Biochemist: The target is the ribonuclease P protein component from Ilumatobacter: MIQRIHGRHAFSTLSRDGRRIRRSSLWCSWCPQPSSNATRVAYSIGRACGPAVTRNRLRRRLREIVRHLDQREPLPPGLLLIGAKPTATELTFDQLRTEIEQLLRAATSTPTST

The starting antibody Fv, numbered sequentially along each chain, is: VH: QVQLQESGPGLVKPSETLSLTCTVSGFSLTSYYDHWVRQAPGKGLEWLGVITDDGDTYYNTPFTSRLTISVDTSKNQFSLKLSSVTAADTAVYYCARQGLFGMKHWGQGTLVTVSS VL: EIVLTQSPDFQSVTPKEKVTITCRASQSVNINLHWYQQKPDQSPKLLIKHVTRLSSGIPSRFSGSGSGTDFTLTINSLEAEDAATYYCQQSFSDSNTFGQGTKLEIK

The predicted pose of the binder on its target:
Amino acid sequence: MIQRIHGRHAFSTLSRDGRRIRRSSLWCSWCPQPSSNATRVAYSIGRACGPAVTRNRLRRRLREIVRHLDQREPLPPGLLLIGAKPTATELTFDQLRTEIEQLLRAATSTPTST
Amino acid sequence: QVQLQESGPGLVKPSETLSLTCTVSGFSLTSYYDHWVRQAPGKGLEWLGVITDDGDTYYNTPFTSRLTISVDTSKNQFSLKLSSVTAADTAVYYCARQGLFGMKHWGQGTLVTVSS
Amino acid sequence: EIVLTQSPDFQSVTPKEKVTITCRASQSVNINLHWYQQKPDQSPKLLIKHVTRLSSGIPSRFSGSGSGTDFTLTINSLEAEDAATYYCQQSFSDSNTFGQGTKLEIK
Repeated sequence: MIQRIHGRHAFSTLSRDGRRIRRSSLWCSWCPQPSSNATRVAYSIGRACGPAVTRNRLRRRLREIVRHLDQREPLPPGLLLIGAKPTATELTFDQLRTEIEQLLRAATSTPTST
Repeated sequence: QVQLQESGPGLVKPSETLSLTCTVSGFSLTSYYDHWVRQAPGKGLEWLGVITDDGDTYYNTPFTSRLTISVDTSKNQFSLKLSSVTAADTAVYYCARQGLFGMKHWGQGTLVTVSS
Repeated sequence: EIVLTQSPDFQSVTPKEKVTITCRASQSVNINLHWYQQKPDQSPKLLIKHVTRLSSGIPSRFSGSGSGTDFTLTINSLEAEDAATYYCQQSFSDSNTFGQGTKLEIK
């Protein structure tokens, strides 16, 4: 079940304790919460990615990818922040999905960048 | 639909190298991790190792000196080599592909017997 | 090395009963604990990942709980097809391990 991240405390927890994974156009920060039953997600898409129309389109595509992956393989409980570099706006839907899958696998599975 | 099939010799002589290949079909363009797991007759599962989408390998501690896992992406294959085998290495060998989380896709397994 | 100890090793069970299997880790594995089912002469099948997340196609009678070092697999209403050996597996360390297995048989 995907929920939205609320409040500064959750973002502070991600900044302090989150495991960071990077790929060519996307990055994420992941903090597992074993006492939670929810996966909470937020998206960081800065103005360097372009005008608001472009950023909103990218956010909708990322949100759709995450929703579809969770339906197929439920995400583990925790806090997830997904960020985009400007080059992410040039990717196809399939390329974005591939990077999201790489990020999620590395962040939530072993072995990763340990 | 992803399918995995192990292949290789079913009989290996002691001290030689056990070599297996896993062929993957129904392959998506998404990346994944590829694992080897074995099970001695009548015994439990034993994880051998994994190769990641970046090409890094991680091996179960007792196997670090004898085990090599490799991938050939052009053939949709990944391979296992276990050197200096003894009768203790007799087992059913499984290849498995980790999709997003956990080893979701498994081969049917192949028995390898180490005997003179 | 992280050792996973399952309990019980074997259990004879009656259909429709609730069954619990435990897995204890020698050190914390956080949420990197997964459950597999293996029927006789078959490959293992992923049941539950990250303690509580059912794999696709797995019946809702299966559930998982726990964190850190102590984990439980529950079958709420056992069916005859659930006769199998069950393994926990940790993926917290670079050297993954399986528990020794728990065999369930139908009375």

All structures and outcomes here are computed, not measured.

What does heavy S31Q + heavy K104R + light D94Y do?

Structural biologist: Heavy S31 hydrogen-bonds to target R105, heavy K104 has no lasting contact, and light D94 grazes target P111. Computed binding drops sharply. No reliable pose emerges, and no single substitution can be blamed.

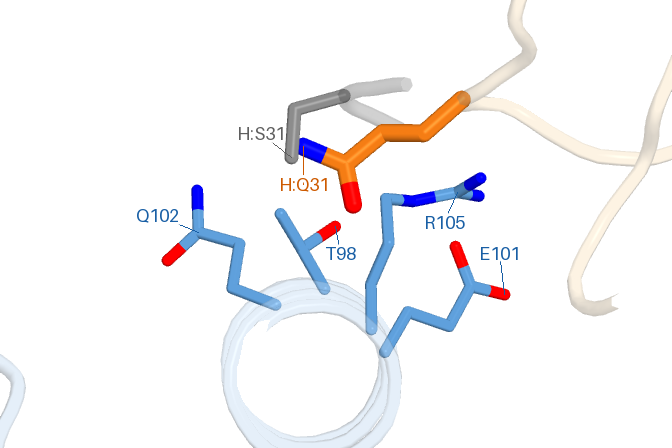
Heavy S31Q, with the old side chain gray, the new one orange, and target T98, E101, Q102 and R105 blue. Dashes in these pictures mark polar contacts in a single prediction; the text follows the consensus of the predictions, so the two can differ.

Biochemist: And light H50L?

Structural biologist: This CDR-L2 histidine rests against target P76 and hydrogen-bonds to the backbone of target T108. The candidate is a far poorer predicted binder, with no dependable pose. Leucine's side chain cannot make that bond, which may explain the loss.

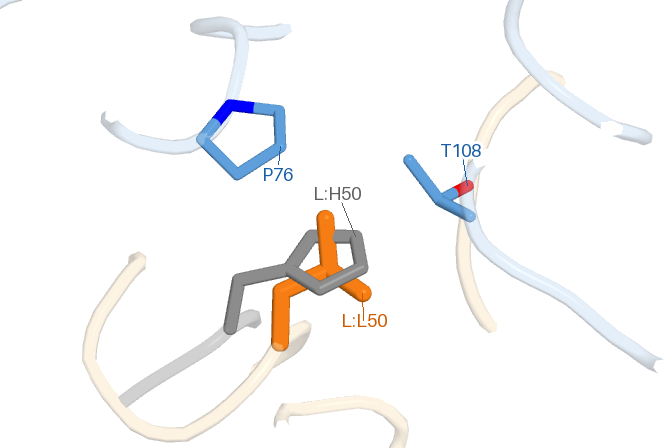
Light H50L beside target P76 and T108.

Biochemist: What about heavy T30Y + heavy L100T + light I31L?

Structural biologist: Heavy T30 brushes target T98 and E101, heavy L100 nestles against target L69, E73 and E101, and light I31 meets target P32 and P34. The combination comes out far behind in the prediction, its placement uncertain. Losing leucine's nonpolar bulk in CDR-H3 is one possible cause.

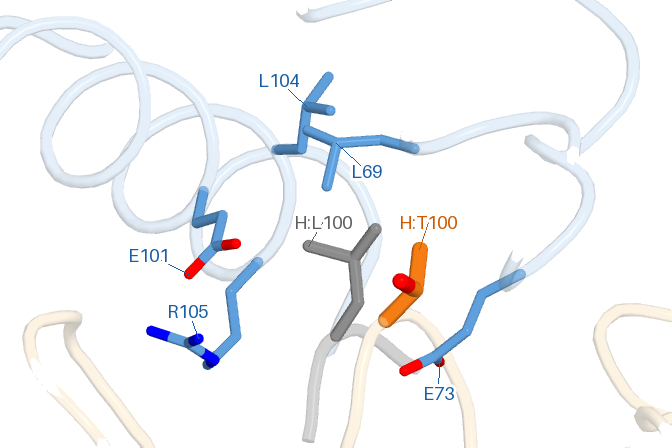
Heavy L100T laid onto the earlier pose, near target L69, E73 and E101.

Biochemist: How does light D94N fare?

Structural biologist: The CDR-L3 aspartate only skims target P111. Computed binding goes up, making this the working design. Asparagine settles against that proline, and light N30 gains contact with target P32. A neutral amide probably suits the nonpolar ring better than a charge does.

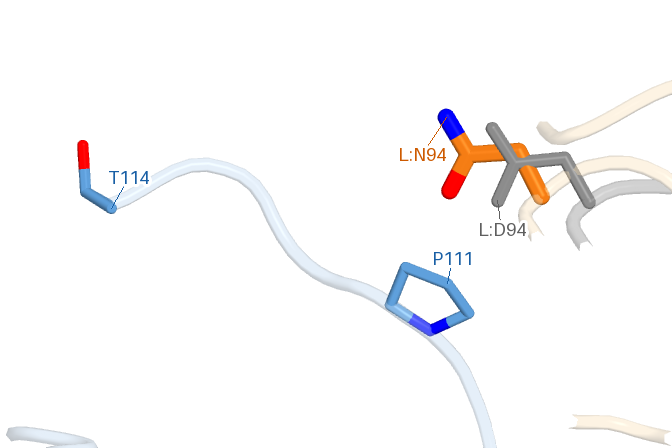
Light D94N with target P111 and T114.

Biochemist: And heavy Y58D + heavy G99D + light N30R?

Structural biologist: Heavy Y58 leans on target P111, the heavy G99 backbone hydrogen-bonds to target R105, and light N30 meets target P32. The trio is predicted to weaken binding greatly and yields no trustworthy pose. Burying any of these new charges could be costly.

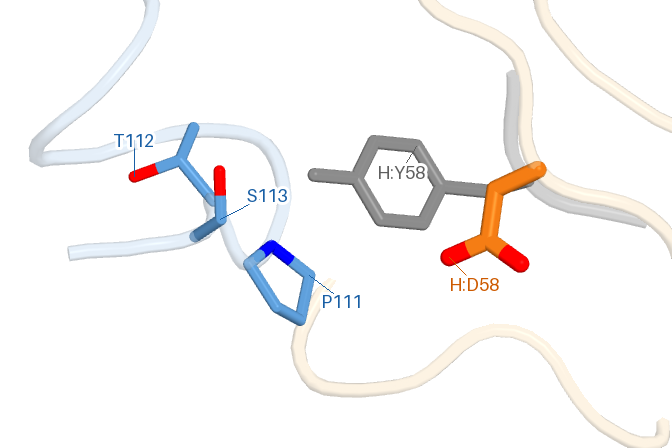
Heavy Y58D laid onto the earlier pose, beside target P111, T112 and S113.

Biochemist: What happens with heavy S31R?

Structural biologist: This CDR-H1 serine hydrogen-bonds to target R105 through backbone and side chain. Computed binding hardly moves, so serine stays. Arginine merely grazes target R105, and heavy T30 loses a hydrogen bond to target T98, suggesting these bonds are dispensable.

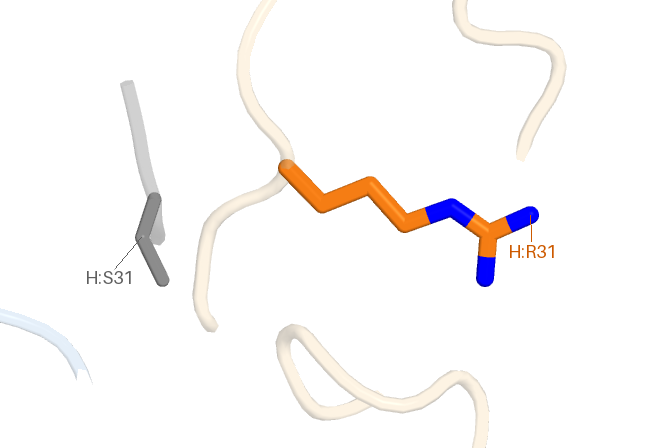
Heavy S31R, with the old binder laid onto the new pose.

Biochemist: And light K49N?

Structural biologist: This framework lysine forms a salt bridge with target E73. The substitution is computed to be favorable and joins the working design. Asparagine lightly touches target P74, which heavy F101 now presses against. The shorter side chain may allow packing worth more than the bridge.

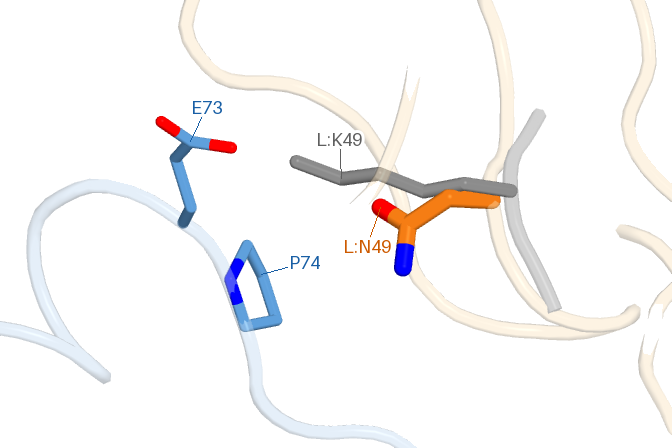
Light K49N near target E73 and P74.

Biochemist: What about heavy S31G + heavy D54E + light S91N?

Structural biologist: Heavy S31 still bonds to target R105, heavy D54 has no consistent partner, and light S91 skims target S109 and T110. The candidate comes out ahead in the prediction, and all three substitutions carry forward.

In CDR-H2, heavy E54 now lies against target R23 and forms a salt bridge, while heavy D53 switches its bridge from target R105 to R23. Heavy G31 and light N91 make only glancing contacts, but heavy Y32 gains packing against target R105, and light N32 hydrogen-bonds to the target T108 backbone. Hydrogen bonds from heavy T30 to target T98 and from the heavy F101 backbone to target E73 disappear. No substitution can take the credit alone.

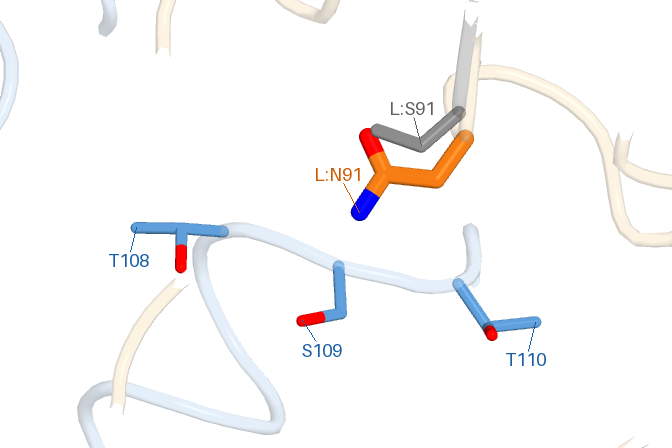
Light S91N alongside target T108, S109 and T110.

Biochemist: What does the reversal, heavy E54D, do?

Structural biologist: The glutamate packs and pairs with target R23. Predicted binding is essentially unchanged, and the working design keeps glutamate. The shorter aspartate loses the contact, so that bridge probably does not explain the preceding gain.

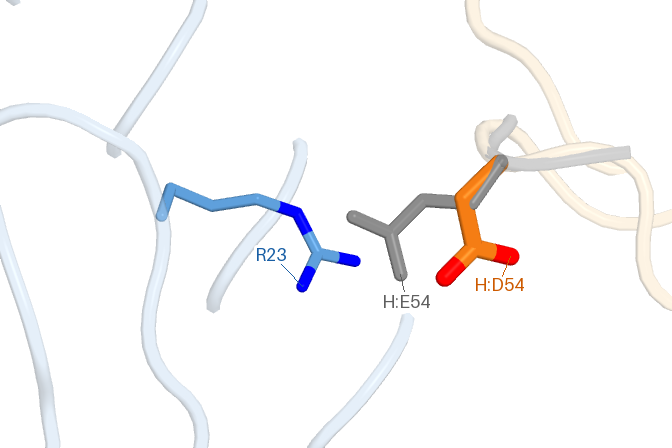
Heavy E54D with target R23.

Biochemist: And heavy Y33E?

Structural biologist: This CDR-H1 tyrosine lies against target R105. Computed binding falls steeply, leaving no credible pose. Although glutamate could attract arginine, the site seems to need a broad ring surface more than an opposite charge.

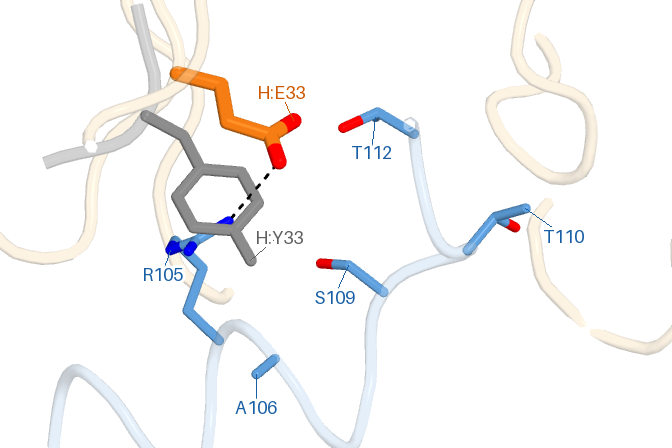
Heavy Y33E near target R105, A106 and S109.

Biochemist: How about heavy G31W?

Structural biologist: Glycine just reaches target Q102 and R105. The candidate is a poorer predicted binder. Tryptophan only brushes target R105, apparently adding bulk without useful packing. Size alone is an incomplete explanation, since arginine is tolerated here in an earlier candidate.

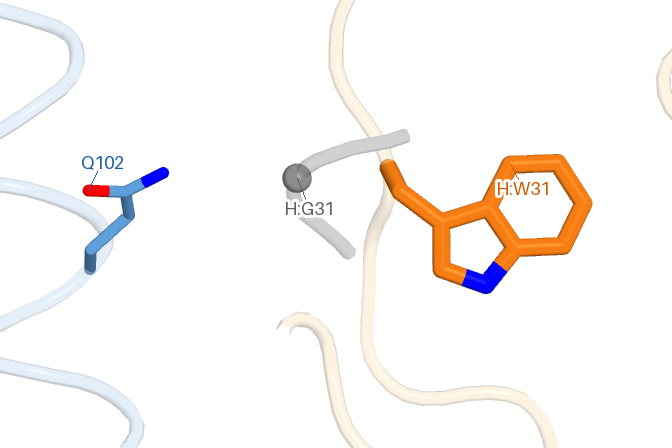
Heavy G31W beside target Q102.

Biochemist: And light N30G?

Structural biologist: This CDR-L1 asparagine sits against target P32. The substitution is computed to be strongly unfavorable. That contact vanishes, along with the light N32 bond to target T108 and heavy E54 packing against target R23. Glycine may loosen the loop and shift the wider interface.

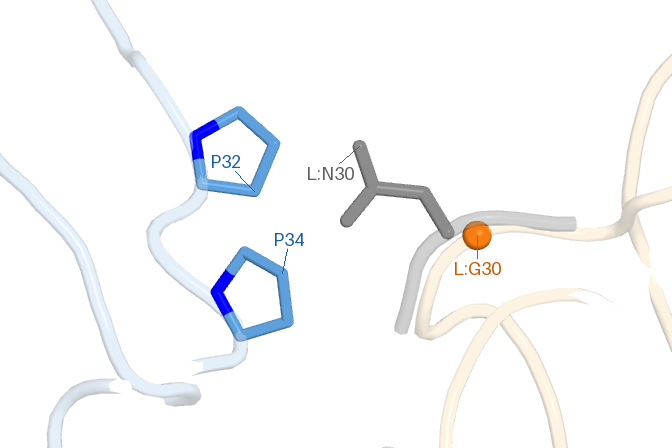
Light N30G with target P32 and P34.

Biochemist: What does heavy G99D do by itself?

Structural biologist: This CDR-H3 glycine bonds through its backbone to target R105. Computed binding goes far down. Aspartate lands near target E73, so repulsion between negative charges is the likely cause.

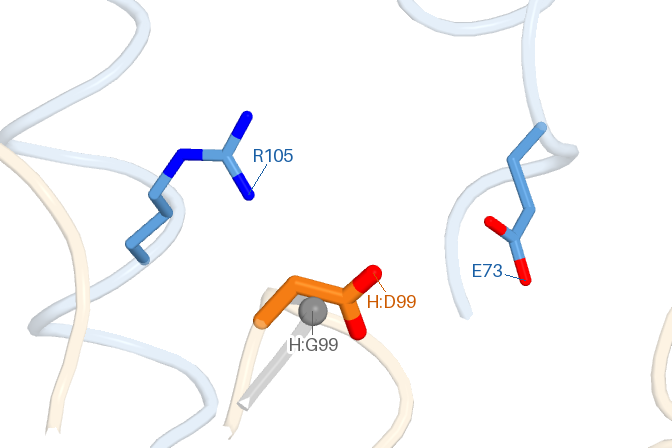
Heavy G99D near target E73 and R105, with the old binder laid onto the new pose.

Biochemist: And heavy L100A?

Structural biologist: Leucine fits against target L69, E73 and E101, its backbone bonding to E73. Alanine is predicted to weaken binding severely, and the pose is unresolved. A methyl group presumably cannot cover that helical surface, consistent with the earlier candidate containing threonine here.

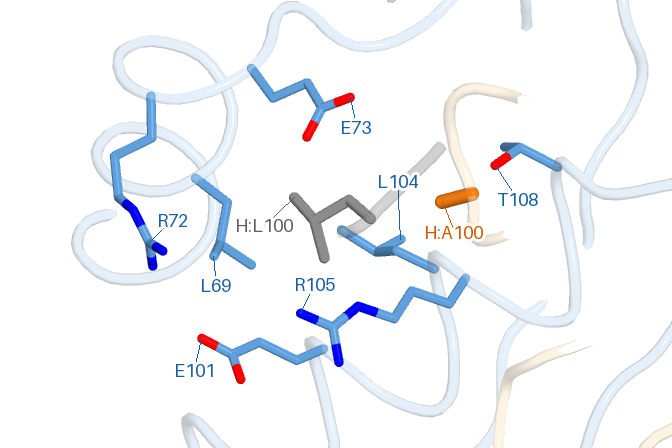
Heavy L100A among target L69, E73, E101 and L104.

Biochemist: What about heavy F101K?

Structural biologist: This CDR-H3 ring is cradled by target E73, P74, L75, P76, L104 and T108. Lysine comes out far behind in the prediction, without a convincing pose. The largely nonpolar site probably accommodates a charge poorly, despite the nearby glutamate.

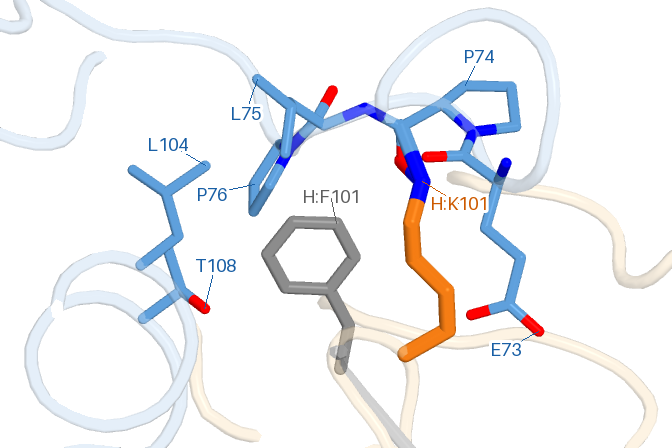
Heavy F101K among target E73, L75, P76 and L104.

Biochemist: And heavy Y32Q + heavy Y58S + heavy G99K?

Structural biologist: Heavy Y32 rests on target R105, heavy Y58 on target T110, and heavy G99 bonds to target R105. The prediction is about level, so the working design stands.

Both tyrosine contacts fade, while lysine preserves the backbone bond. Heavy D53 returns from target R23 to R105, and heavy E54 loses its packing against target R23. Heavy F101 regains its backbone bond to target E73, and light S67 meets target P34. Gains may offset losses, and lysine would avoid the repulsion aspartate faces at heavy 99.

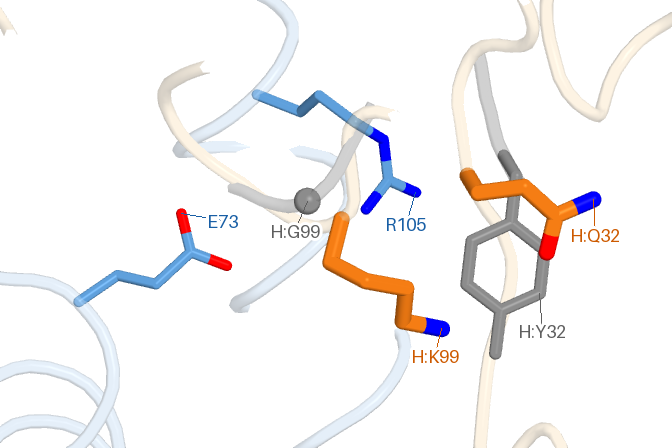
Heavy G99K + heavy Y32Q with target E73 and R105.

Biochemist: How does light N91H fare?

Structural biologist: This CDR-L3 asparagine skirts target T108, S109 and T110. Computed binding goes down. Histidine presses against target S109, light S67 against target P34, and light F92 against target P111. However, heavy F101 loses target P74 and L104, and light R53 loses target L75. The larger ring seems to trade central packing for less useful peripheral contacts.

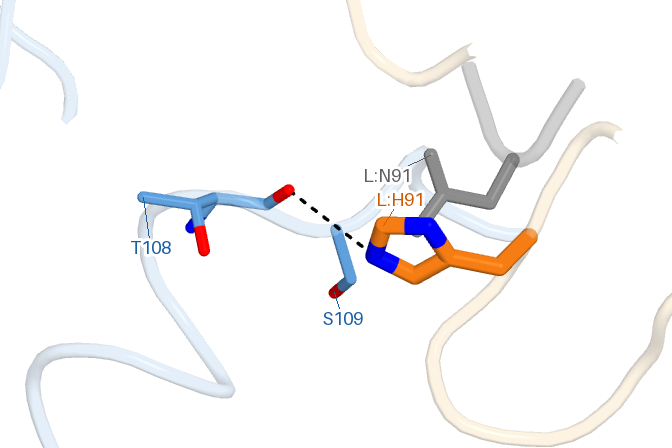
Light N91H beside target T108 and S109.

Biochemist: And heavy F101L?

Structural biologist: Phenylalanine spans target E73 through P76, plus L104 and T108. Leucine makes a much poorer predicted binder, with no settled pose. Taken with the lysine result, this suggests the ring's size and flat shape matter as well as its nonpolar character.

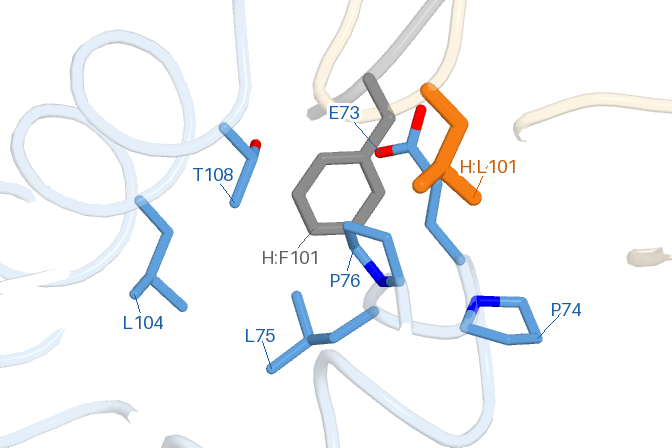
Heavy F101L among target P74, L75, P76, L104 and T108.

Biochemist: Which design is best overall?

Structural biologist: The working design with heavy S31G + heavy D54E + light K49N + light S91N + light D94N is a far better predicted binder than the start, and its interface is modelled with confidence.

Its sequence is: VH: QVQLQESGPGLVKPSETLSLTCTVSGFSLTGYYDHWVRQAPGKGLEWLGVITDEGDTYYNTPFTSRLTISVDTSKNQFSLKLSSVTAADTAVYYCARQGLFGMKHWGQGTLVTVSS VL: EIVLTQSPDFQSVTPKEKVTITCRASQSVNINLHWYQQKPDQSPKLLINHVTRLSSGIPSRFSGSGSGTDFTLTINSLEAEDAATYYCQQNFSNSNTFGQGTKLEIK

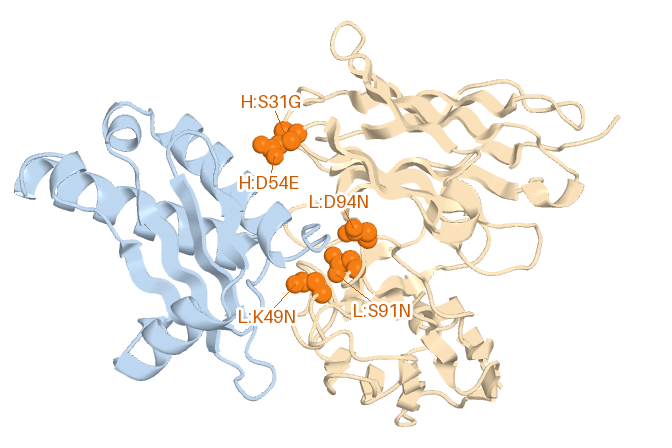
The whole final complex, with the target pale blue, the binder pale orange, and side chains that differ from the start as orange spheres.

Biochemist: What does this target want from a binder?

Structural biologist: The predictions favor a nonpolar CDR-H3 core, with leucine at heavy 100 against target L69, E73 and E101, and phenylalanine at heavy 101 between target residues 73–76 and L104. Around it, they favor tyrosine at heavy 33 against target R105, histidine at light 50 to pack and hydrogen-bond, and asparagine at light 30 against target P32. Light R53 also lies along target residues 74–77, though no candidate varies it.

Neutral amides are preferred to the starting charges at light 49 and 94. In the final model, the first bonds to the target P74 backbone and the second rests against target T110. The salt bridges from light 49 and heavy 54 appear dispensable.

The predictions argue against negative charge at heavy 33 or 99, tryptophan at heavy 31, histidine at light 91, glycine at light 30, and trimming or charging the nonpolar core.